Interface mutations in a nanobody designed against an ArsR family regulator

The starting design was a nanobody (VHH) modelled against a partly helical, partly looped surface of an ArsR family transcriptional regulator from Corynebacterium. All structures and binding effects described here were computed, and none is an experimental finding.

Target sequence: MADVQTLPQGLTQQAADLFRAISDPTRLKLLYVVAGRGEEHICSHELAEALRLAPPTVTHHMKRLVAVGLVHRHQHGKWAHYHVDPRRFAQLNALIRSLAVPCRFLEDAGHRVEELEHIQP

Starting nanobody: QVQLQESGGGLVQPGGSLRLSCIASGRTSDFSELGWFRQVPGKERTFVSGINLIIDEAYYVNSVKGRFTISRDRAKNTVYLQMNSLKPEDTAVYYCAALDYVTDETYWGQGTQVTVSS

Computed backbone of the complex, before any changes:
Amino acid sequence: MADVQTLPQGLTQQAADLFRAISDPTRLKLLYVVAGRGEEHICSHELAEALRLAPPTVTHHMKRLVAVGLVHRHQHGKWAHYHVDPRRFAQLNALIRSLAVPCRFLEDAGHRVEELEHIQP
Amino acid sequence: QVQLQESGGGLVQPGGSLRLSCIASGRTSDFSELGWFRQVPGKERTFVSGINLIIDEAYYVNSVKGRFTISRDRAKNTVYLQMNSLKPEDTAVYYCAALDYVTDETYWGQGTQVTVSS
Repeated sequence: MADVQTLPQGLTQQAADLFRAISDPTRLKLLYVVAGRGEEHICSHELAEALRLAPPTVTHHMKRLVAVGLVHRHQHGKWAHYHVDPRRFAQLNALIRSLAVPCRFLEDAGHRVEELEHIQP
Repeated sequence: QVQLQESGGGLVQPGGSLRLSCIASGRTSDFSELGWFRQVPGKERTFVSGINLIIDEAYYVNSVKGRFTISRDRAKNTVYLQMNSLKPEDTAVYYCAALDYVTDETYWGQGTQVTVSS
């Protein structure tokens, strides 16, 4: 009746990289503080003060968040400044939701998804 | 601004085929789902078929399984609905839909009429 599909390899790698980036408690706390500033940037010194971390520790963790695109870094004078990328956050959220609710259009119509169909010949 | 434009509807005999197209324009990079709905006058719009763009999986309402096939062309920002073995009960206005995962909004096209009649 229906075929079972696996995730595309590129999407699987992107998902793994995103989850790996947020799988550290300190990195989650840093991300939370950066996200709490909304559109305001926060500098590395402020992050170190807020979490009582050494500056090299902040730099280490922020590099990982920047590498996956969850945070953008701008050098502004003496200190690096950071802000979240709302689009990358939304993508992570969509990925998580797609695991639980693979077809929101179908679920909103009052049906549960019971079968998967092959995409594309 | 996001816009969806359907085409490919028309009049066809029972057992016939049609291929609907929906071209998306504007900011389309944030879609997580594309789909087709249909509406008969006086009734609610109902789901027909959809694609989860994150995991590339297609979904169908039971009444069209085996007869309809949804597909898409990433490069052209176009979704298709191949409709085979059409029945009079498939007569409806067909709407293209896109779910934007950043805004959590659903965008709709203007619809294209499909009429299946002897």

Residues are numbered sequentially along each chain, without an antibody scheme. The binder's Glu33, Phe37, Phe47, Ala97, Leu99 and Thr106 gathered around the target's Phe105. CDR2 lay against the target's N-terminal segment and Pro102, while CDR1 and CDR3 formed salt bridges to target arginines. Each round mutated the best design so far, termed the reference, which was replaced only by a variant predicted to bind better.

When introduced into the starting binder, Asn52 to Arg and Tyr101 to Phe were predicted to impair binding. Asn52 had hydrogen-bonded to the backbone of the target's Pro102, and Tyr101 had rested on target Ala90, Gln91 and Ala94. The variant could not be placed reliably. Arginine may have been too long for the backbone bond, but the lost tyrosine hydroxyl could also have mattered.

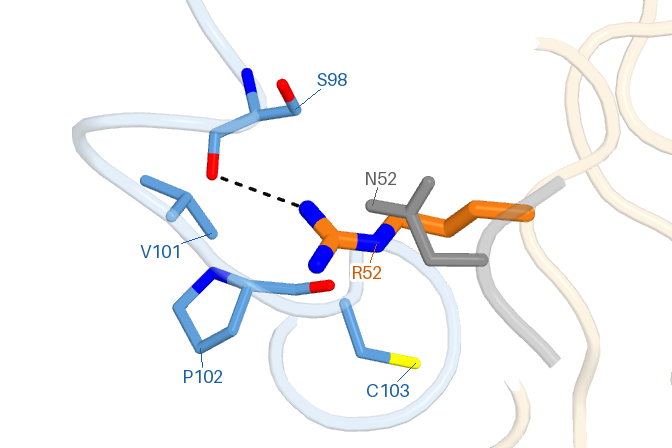
Asn52 to Arg near target Ser98, Val101, Pro102 and Cys103, with the old side chain gray, the new one orange and target residues blue. The close-ups each come from a single predicted structure, whose polar contacts are dashed; the text goes by what most predictions agree on, which may be fewer bonds.

Set against the reference, a variant with Asn52 to Thr and Tyr101 to Ser was predicted to bind more weakly. Its position was also uncertain. Shorter side chains might have reached neither the target's Pro102 backbone nor the helix around Ala94, although their effects could not be separated.

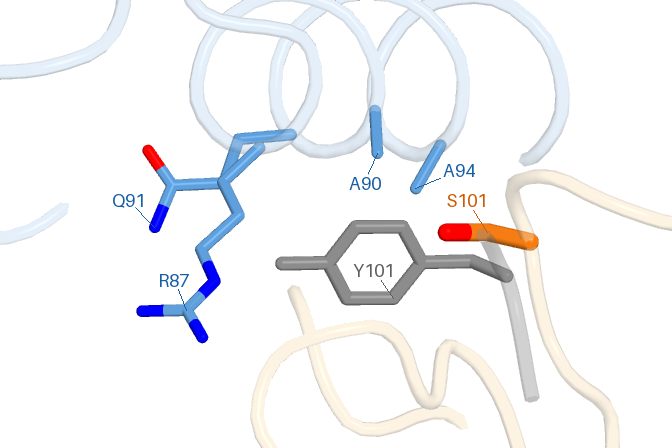
Tyr101 to Ser near target Arg87, Ala90, Gln91 and Ala94.

The complex bearing Arg27 to Ile and Gly35 to Gln was predicted to be looser than the reference complex. Arg27 had sat near the like-charged target Arg87, and Gly35 had grazed target Phe105. No dependable binding mode emerged. Any relief of repulsion may have been outweighed by crowding at position 35.

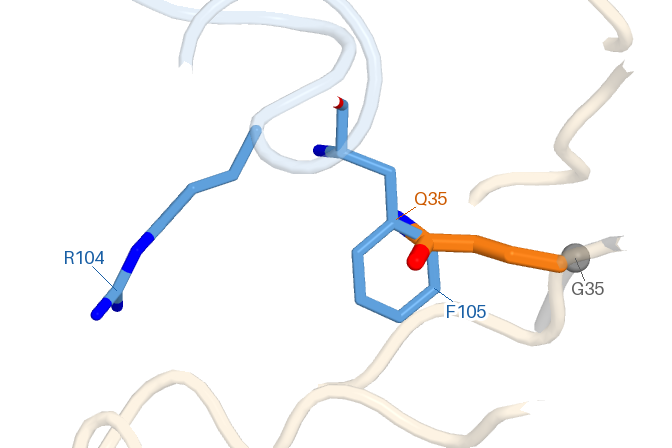
Gly35 to Gln near target Arg104 and Phe105, with the variant laid onto the earlier pose.

The Glu57 to Tyr variant outperformed the reference in predicted binding. Glutamate had contacted only the target's Gln5, whereas tyrosine also reached Pro102 and Cys103, largely nonpolar partners that plausibly suited a ring. The binder shifted, bringing its Ile55 against target Ser98, Leu99 and Pro102 and moving Arg27 away from target Arg87. Glu33 lost its contact with target Cys103 and its bond to the Phe105 backbone. This variant became the reference.

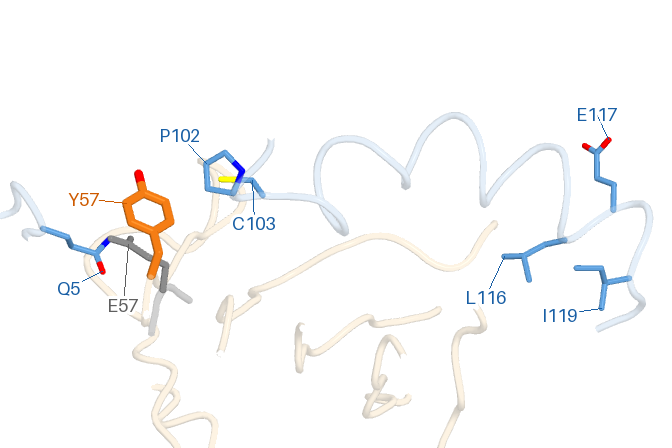
Glu57 to Tyr near target Gln5, Pro102 and Cys103.

In this binder, Glu33 to Met was predicted to impair binding severely. Glu33 had lain against the target's Arg104 and Phe105 and hydrogen-bonded to the Arg104 backbone. Methionine offered similar length but little capacity for that bond, which may explain why the variant found no convincing placement.

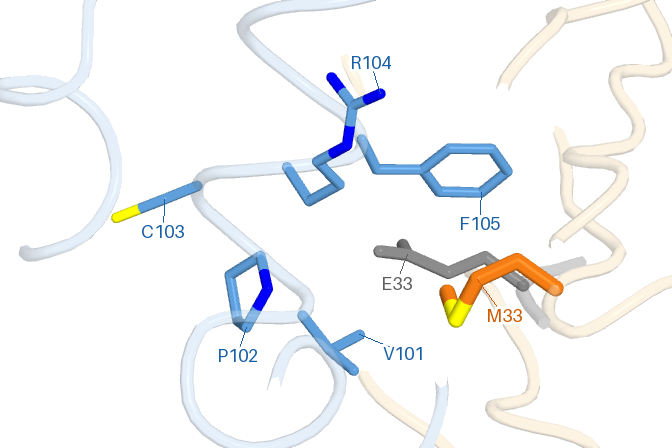
Glu33 to Met beside target Val101 through Phe105.

Compared with the reference, the Glu33 to Leu variant was expected to bind far more weakly. It too could not be positioned with confidence. The results for two differently shaped hydrophobic residues suggested that the target's Arg104 backbone needed a polar partner, despite the neighbouring aromatic ring.

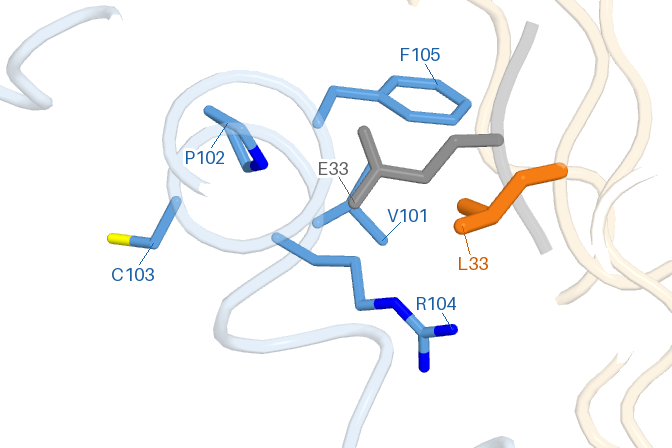
Glu33 to Leu beside target Val101 through Phe105.

With Ser29 to Phe and Tyr59 to Asn, the modelled complex was much tighter than with the reference. Ser29 had hydrogen-bonded to the target's Arg87, and phenylalanine lay against it instead, a pairing that can favor cation–π attraction. Tyr59 had touched target Cys103, Phe105 and Leu106 and bonded to the Arg104 and Phe105 backbone, while asparagine kept only Cys103. The binder's Glu33 regained Cys103 and its Phe105 backbone bond, and Phe47 gained Cys103 as Tyr57 lost it. The smaller residue may have let its neighbours settle, but neither mutation could be credited alone. Both entered the reference.

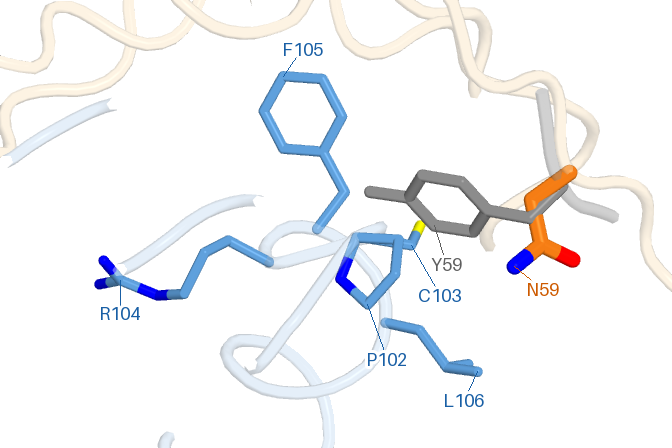
Tyr59 to Asn beside target Pro102 through Leu106.

The Tyr101 to Trp variant underperformed the new reference in predicted binding. Tryptophan met the same target residues as tyrosine, namely Ala90, Gln91 and Ala94, so the larger ring found no new partner. The contacts did not explain the loss.

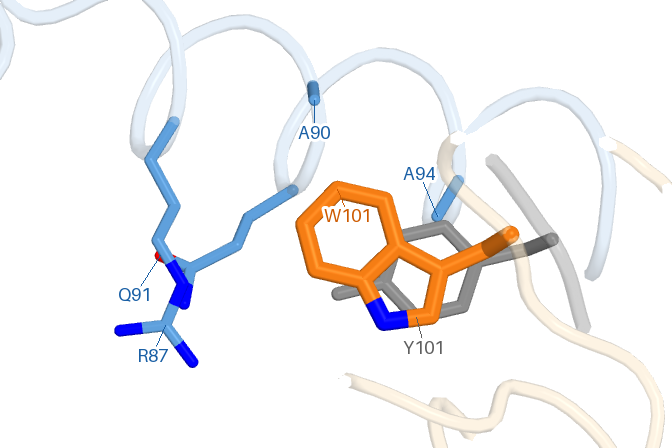
Tyr101 to Trp near target Arg87, Ala90, Gln91 and Ala94.

Introducing Tyr101 to Pro was predicted to impair binding. Proline kept the target's Ala94 and added a backbone hydrogen bond to Arg97, but gave up Ala90 and Gln91. The salt bridge from binder Asp30 to target Arg87 also disappeared. The new bond apparently did not make up for these losses.

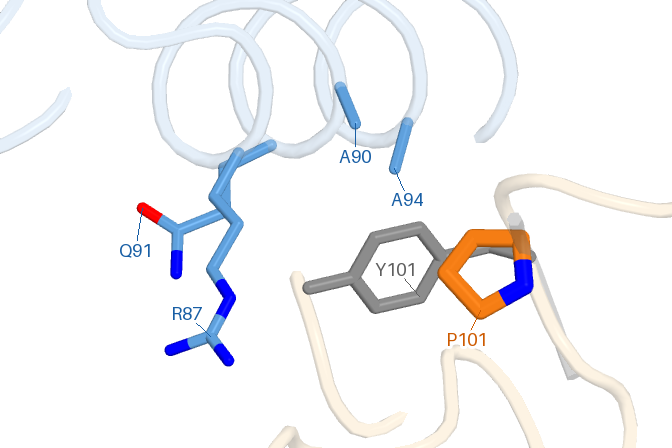
Tyr101 to Pro near target Arg87, Ala90, Gln91 and Ala94.

Relative to the reference, the Gly35 to Leu variant was computed to bind far more weakly. Glycine had only brushed the target's Phe105, and leucine left the binder without a reliable placement. Together with the earlier glutamine variant, this suggested that the target's ring needed the space glycine left open.

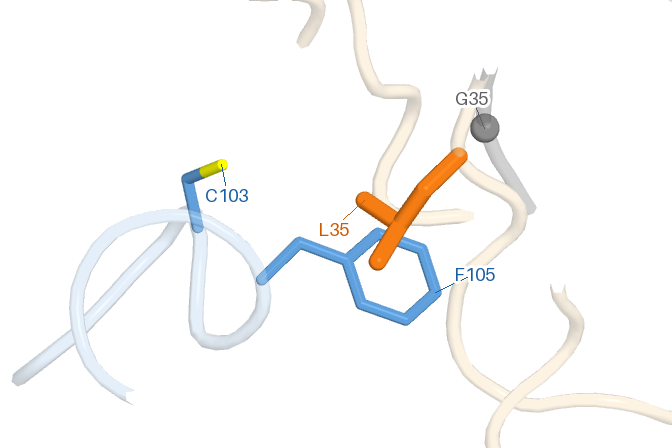
Gly35 to Leu near target Cys103 and Phe105, with the variant laid onto the earlier pose.

The complex carrying Ala98 to Ile and Leu99 to Lys was predicted to be far looser than that of the reference. Position 98 remained marginal to the target's Phe105. Lysine, like leucine, contacted Arg104 and Phe105, but put a positive charge beside an arginine and an aromatic ring, probably a poor fit. Elsewhere, binder Phe31 gained target Gln91, and Tyr101 traded Ala90 for Ser98 and a bond to the Arg104 backbone. The Asp30 salt bridge and the Ile55 contact with target Leu99 were lost. Neither mutation was tested alone.

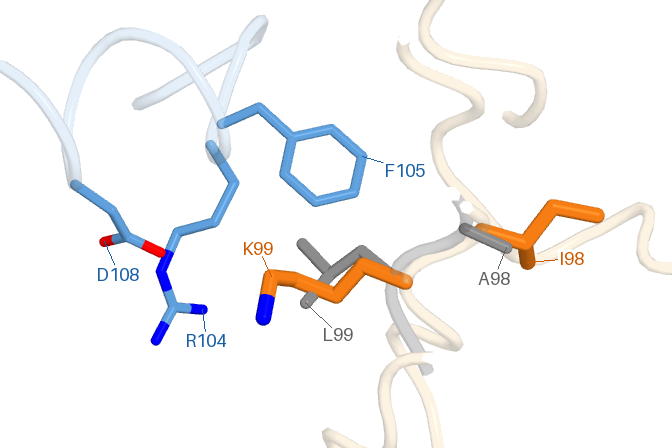
Ala98 to Ile and Leu99 to Lys near target Arg104, Phe105 and Asp108.

The variant with Tyr57 to Arg and Asp104 to Gly fell far short of the reference in predicted binding. Arginine retained the target's Pro102 but lost Gln5. Glycine made no lasting contact, abandoning the salt bridges to target Arg97 and Arg104. Removing an acid from this basic patch was a plausible cause, though losing the ring could have contributed.

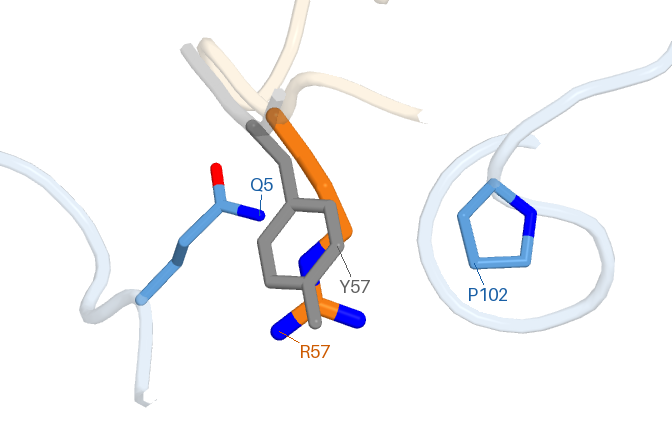
Tyr57 to Arg near target Gln5 and Pro102.

Placed in the reference, Asp56 to Gly was predicted to impair binding. Aspartate had rested on the target's Pro8, whereas glycine only skimmed Gln5. Binder Ile55 gained target Leu11, but Arg27 returned to the vicinity of target Arg87. Lost packing, renewed repulsion or a more flexible loop could each have been responsible.

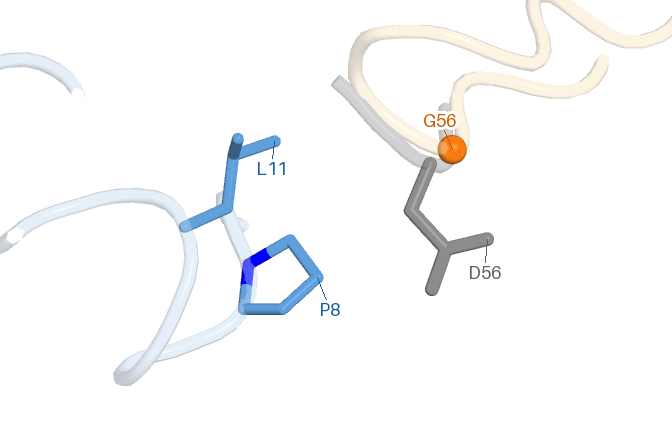
Asp56 to Gly near target Pro8 and Leu11.

Against the reference, a variant with Phe29 to Leu and Asn59 to Gly was expected to bind more weakly. Leucine did not maintain contact with the target's Arg87, and glycine exchanged firm contact with Cys103 for glancing ones with Cys103, Leu106, Glu115 and Leu116. Binder Phe47, Ile51 and Asn52 gained packing, but Ile55 lost target Leu99, Asp56 lost Pro8, and the Ala58 backbone bond to Gln5 broke. The result fitted a role for either the ring or the asparagine.

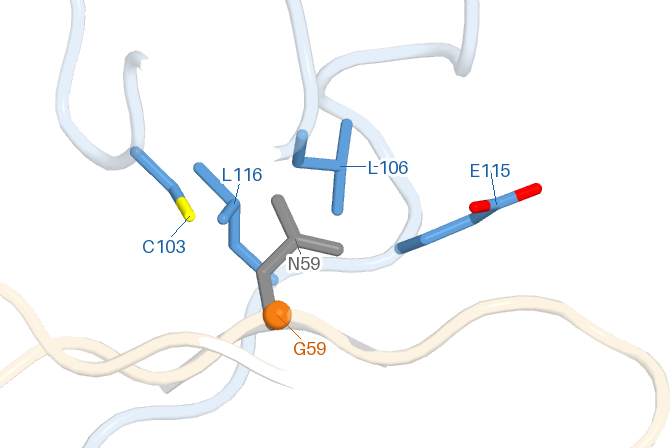
Asn59 to Gly near target Cys103, Leu106, Glu115 and Leu116, with the old binder laid onto the new pose.

The complex bearing Asn52 to Gly was predicted to be much looser than the reference complex. Asparagine had hydrogen-bonded to the target's Ser98 and the Pro102 backbone, while glycine hardly reached Pro102. The binder moved, gaining contacts through Phe31 and Phe47 but losing the Asp30 salt bridge and the contacts of Phe47 with target Cys103 and Ile54 with target Ala94. Asn52 thus appeared to hold CDR2 in register, consistent with the earlier arginine and threonine variants.

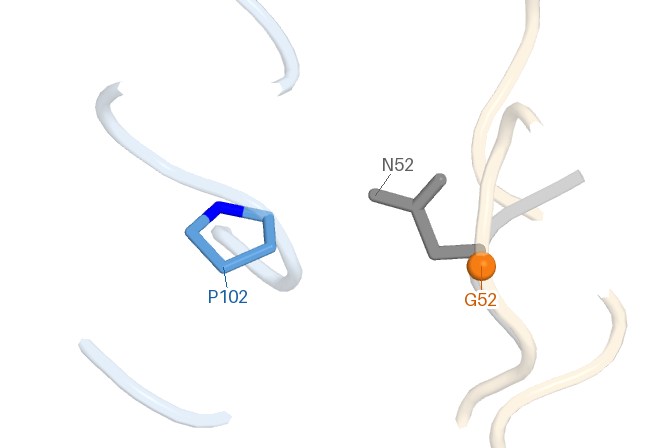
Asn52 to Gly near target Pro102, with the old binder laid onto the new pose.

The variant with Asp104 to Glu and Thr106 to Ser underperformed the reference in predicted binding. Glutamate kept the salt bridge to the target's Arg97 but not to Arg104, and serine lost threonine's contact with Phe105. Binder Asp56 gained target Leu11. Either the longer acid or the missing methyl group may have spoiled the fit.

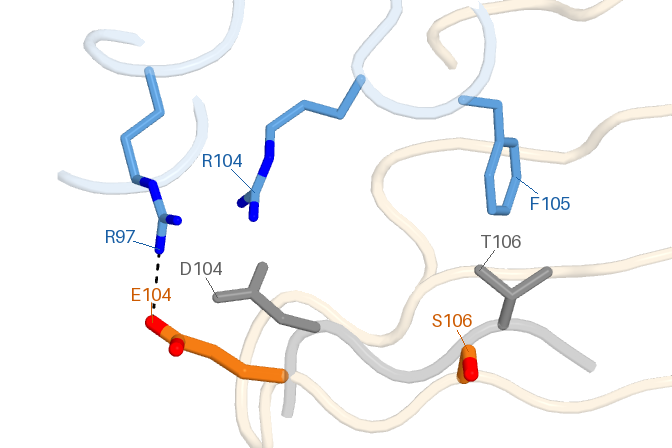
Asp104 to Glu and Thr106 to Ser near target Arg97, Arg104 and Phe105.

The best design therefore carried Ser29 to Phe, Glu57 to Tyr and Tyr59 to Asn. It was predicted to bind far better than the start, with moderate confidence in the modelled interface.

Final nanobody: QVQLQESGGGLVQPGGSLRLSCIASGRTFDFSELGWFRQVPGKERTFVSGINLIIDYANYVNSVKGRFTISRDRAKNTVYLQMNSLKPEDTAVYYCAALDYVTDETYWGQGTQVTVSS

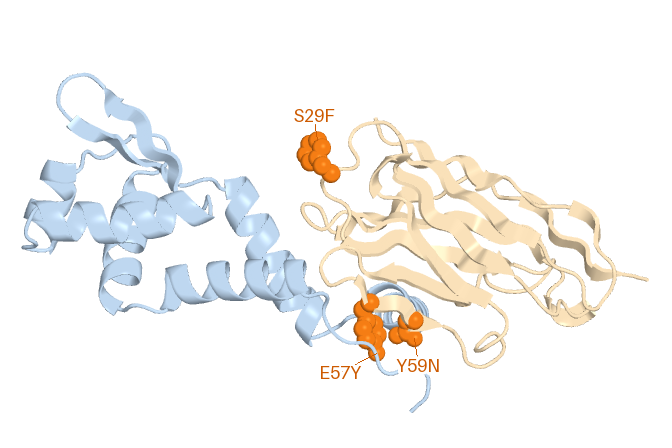
The whole final complex, with the target pale blue, the binder pale orange and side chains that differ from the start as orange spheres.

Overall, the predictions favored enclosing the target's Phe105 with binder Phe37, Phe47, Ala97, Leu99 and Thr106, leaving room at Gly35. They favored polar anchors in Glu33, for the target's Arg104 and Phe105 backbone, and Asn52, for its Ser98 and Pro102. Tyrosine suited position 57, against target Gln5 and Pro102, and position 101, against the helix around Ala94, with Asp56 resting on target Pro8. Asp30 and Asp104 matched the target's arginines, and Phe29 with Asn59 was favored as a pair. The models disfavored bulk at 35, hydrophobic residues at 33, glycine at 52 or 56, and tryptophan or proline at 101. Less certainly, because the evidence came from paired mutations, they also disfavored a positive charge at 99 and replacing Asp104.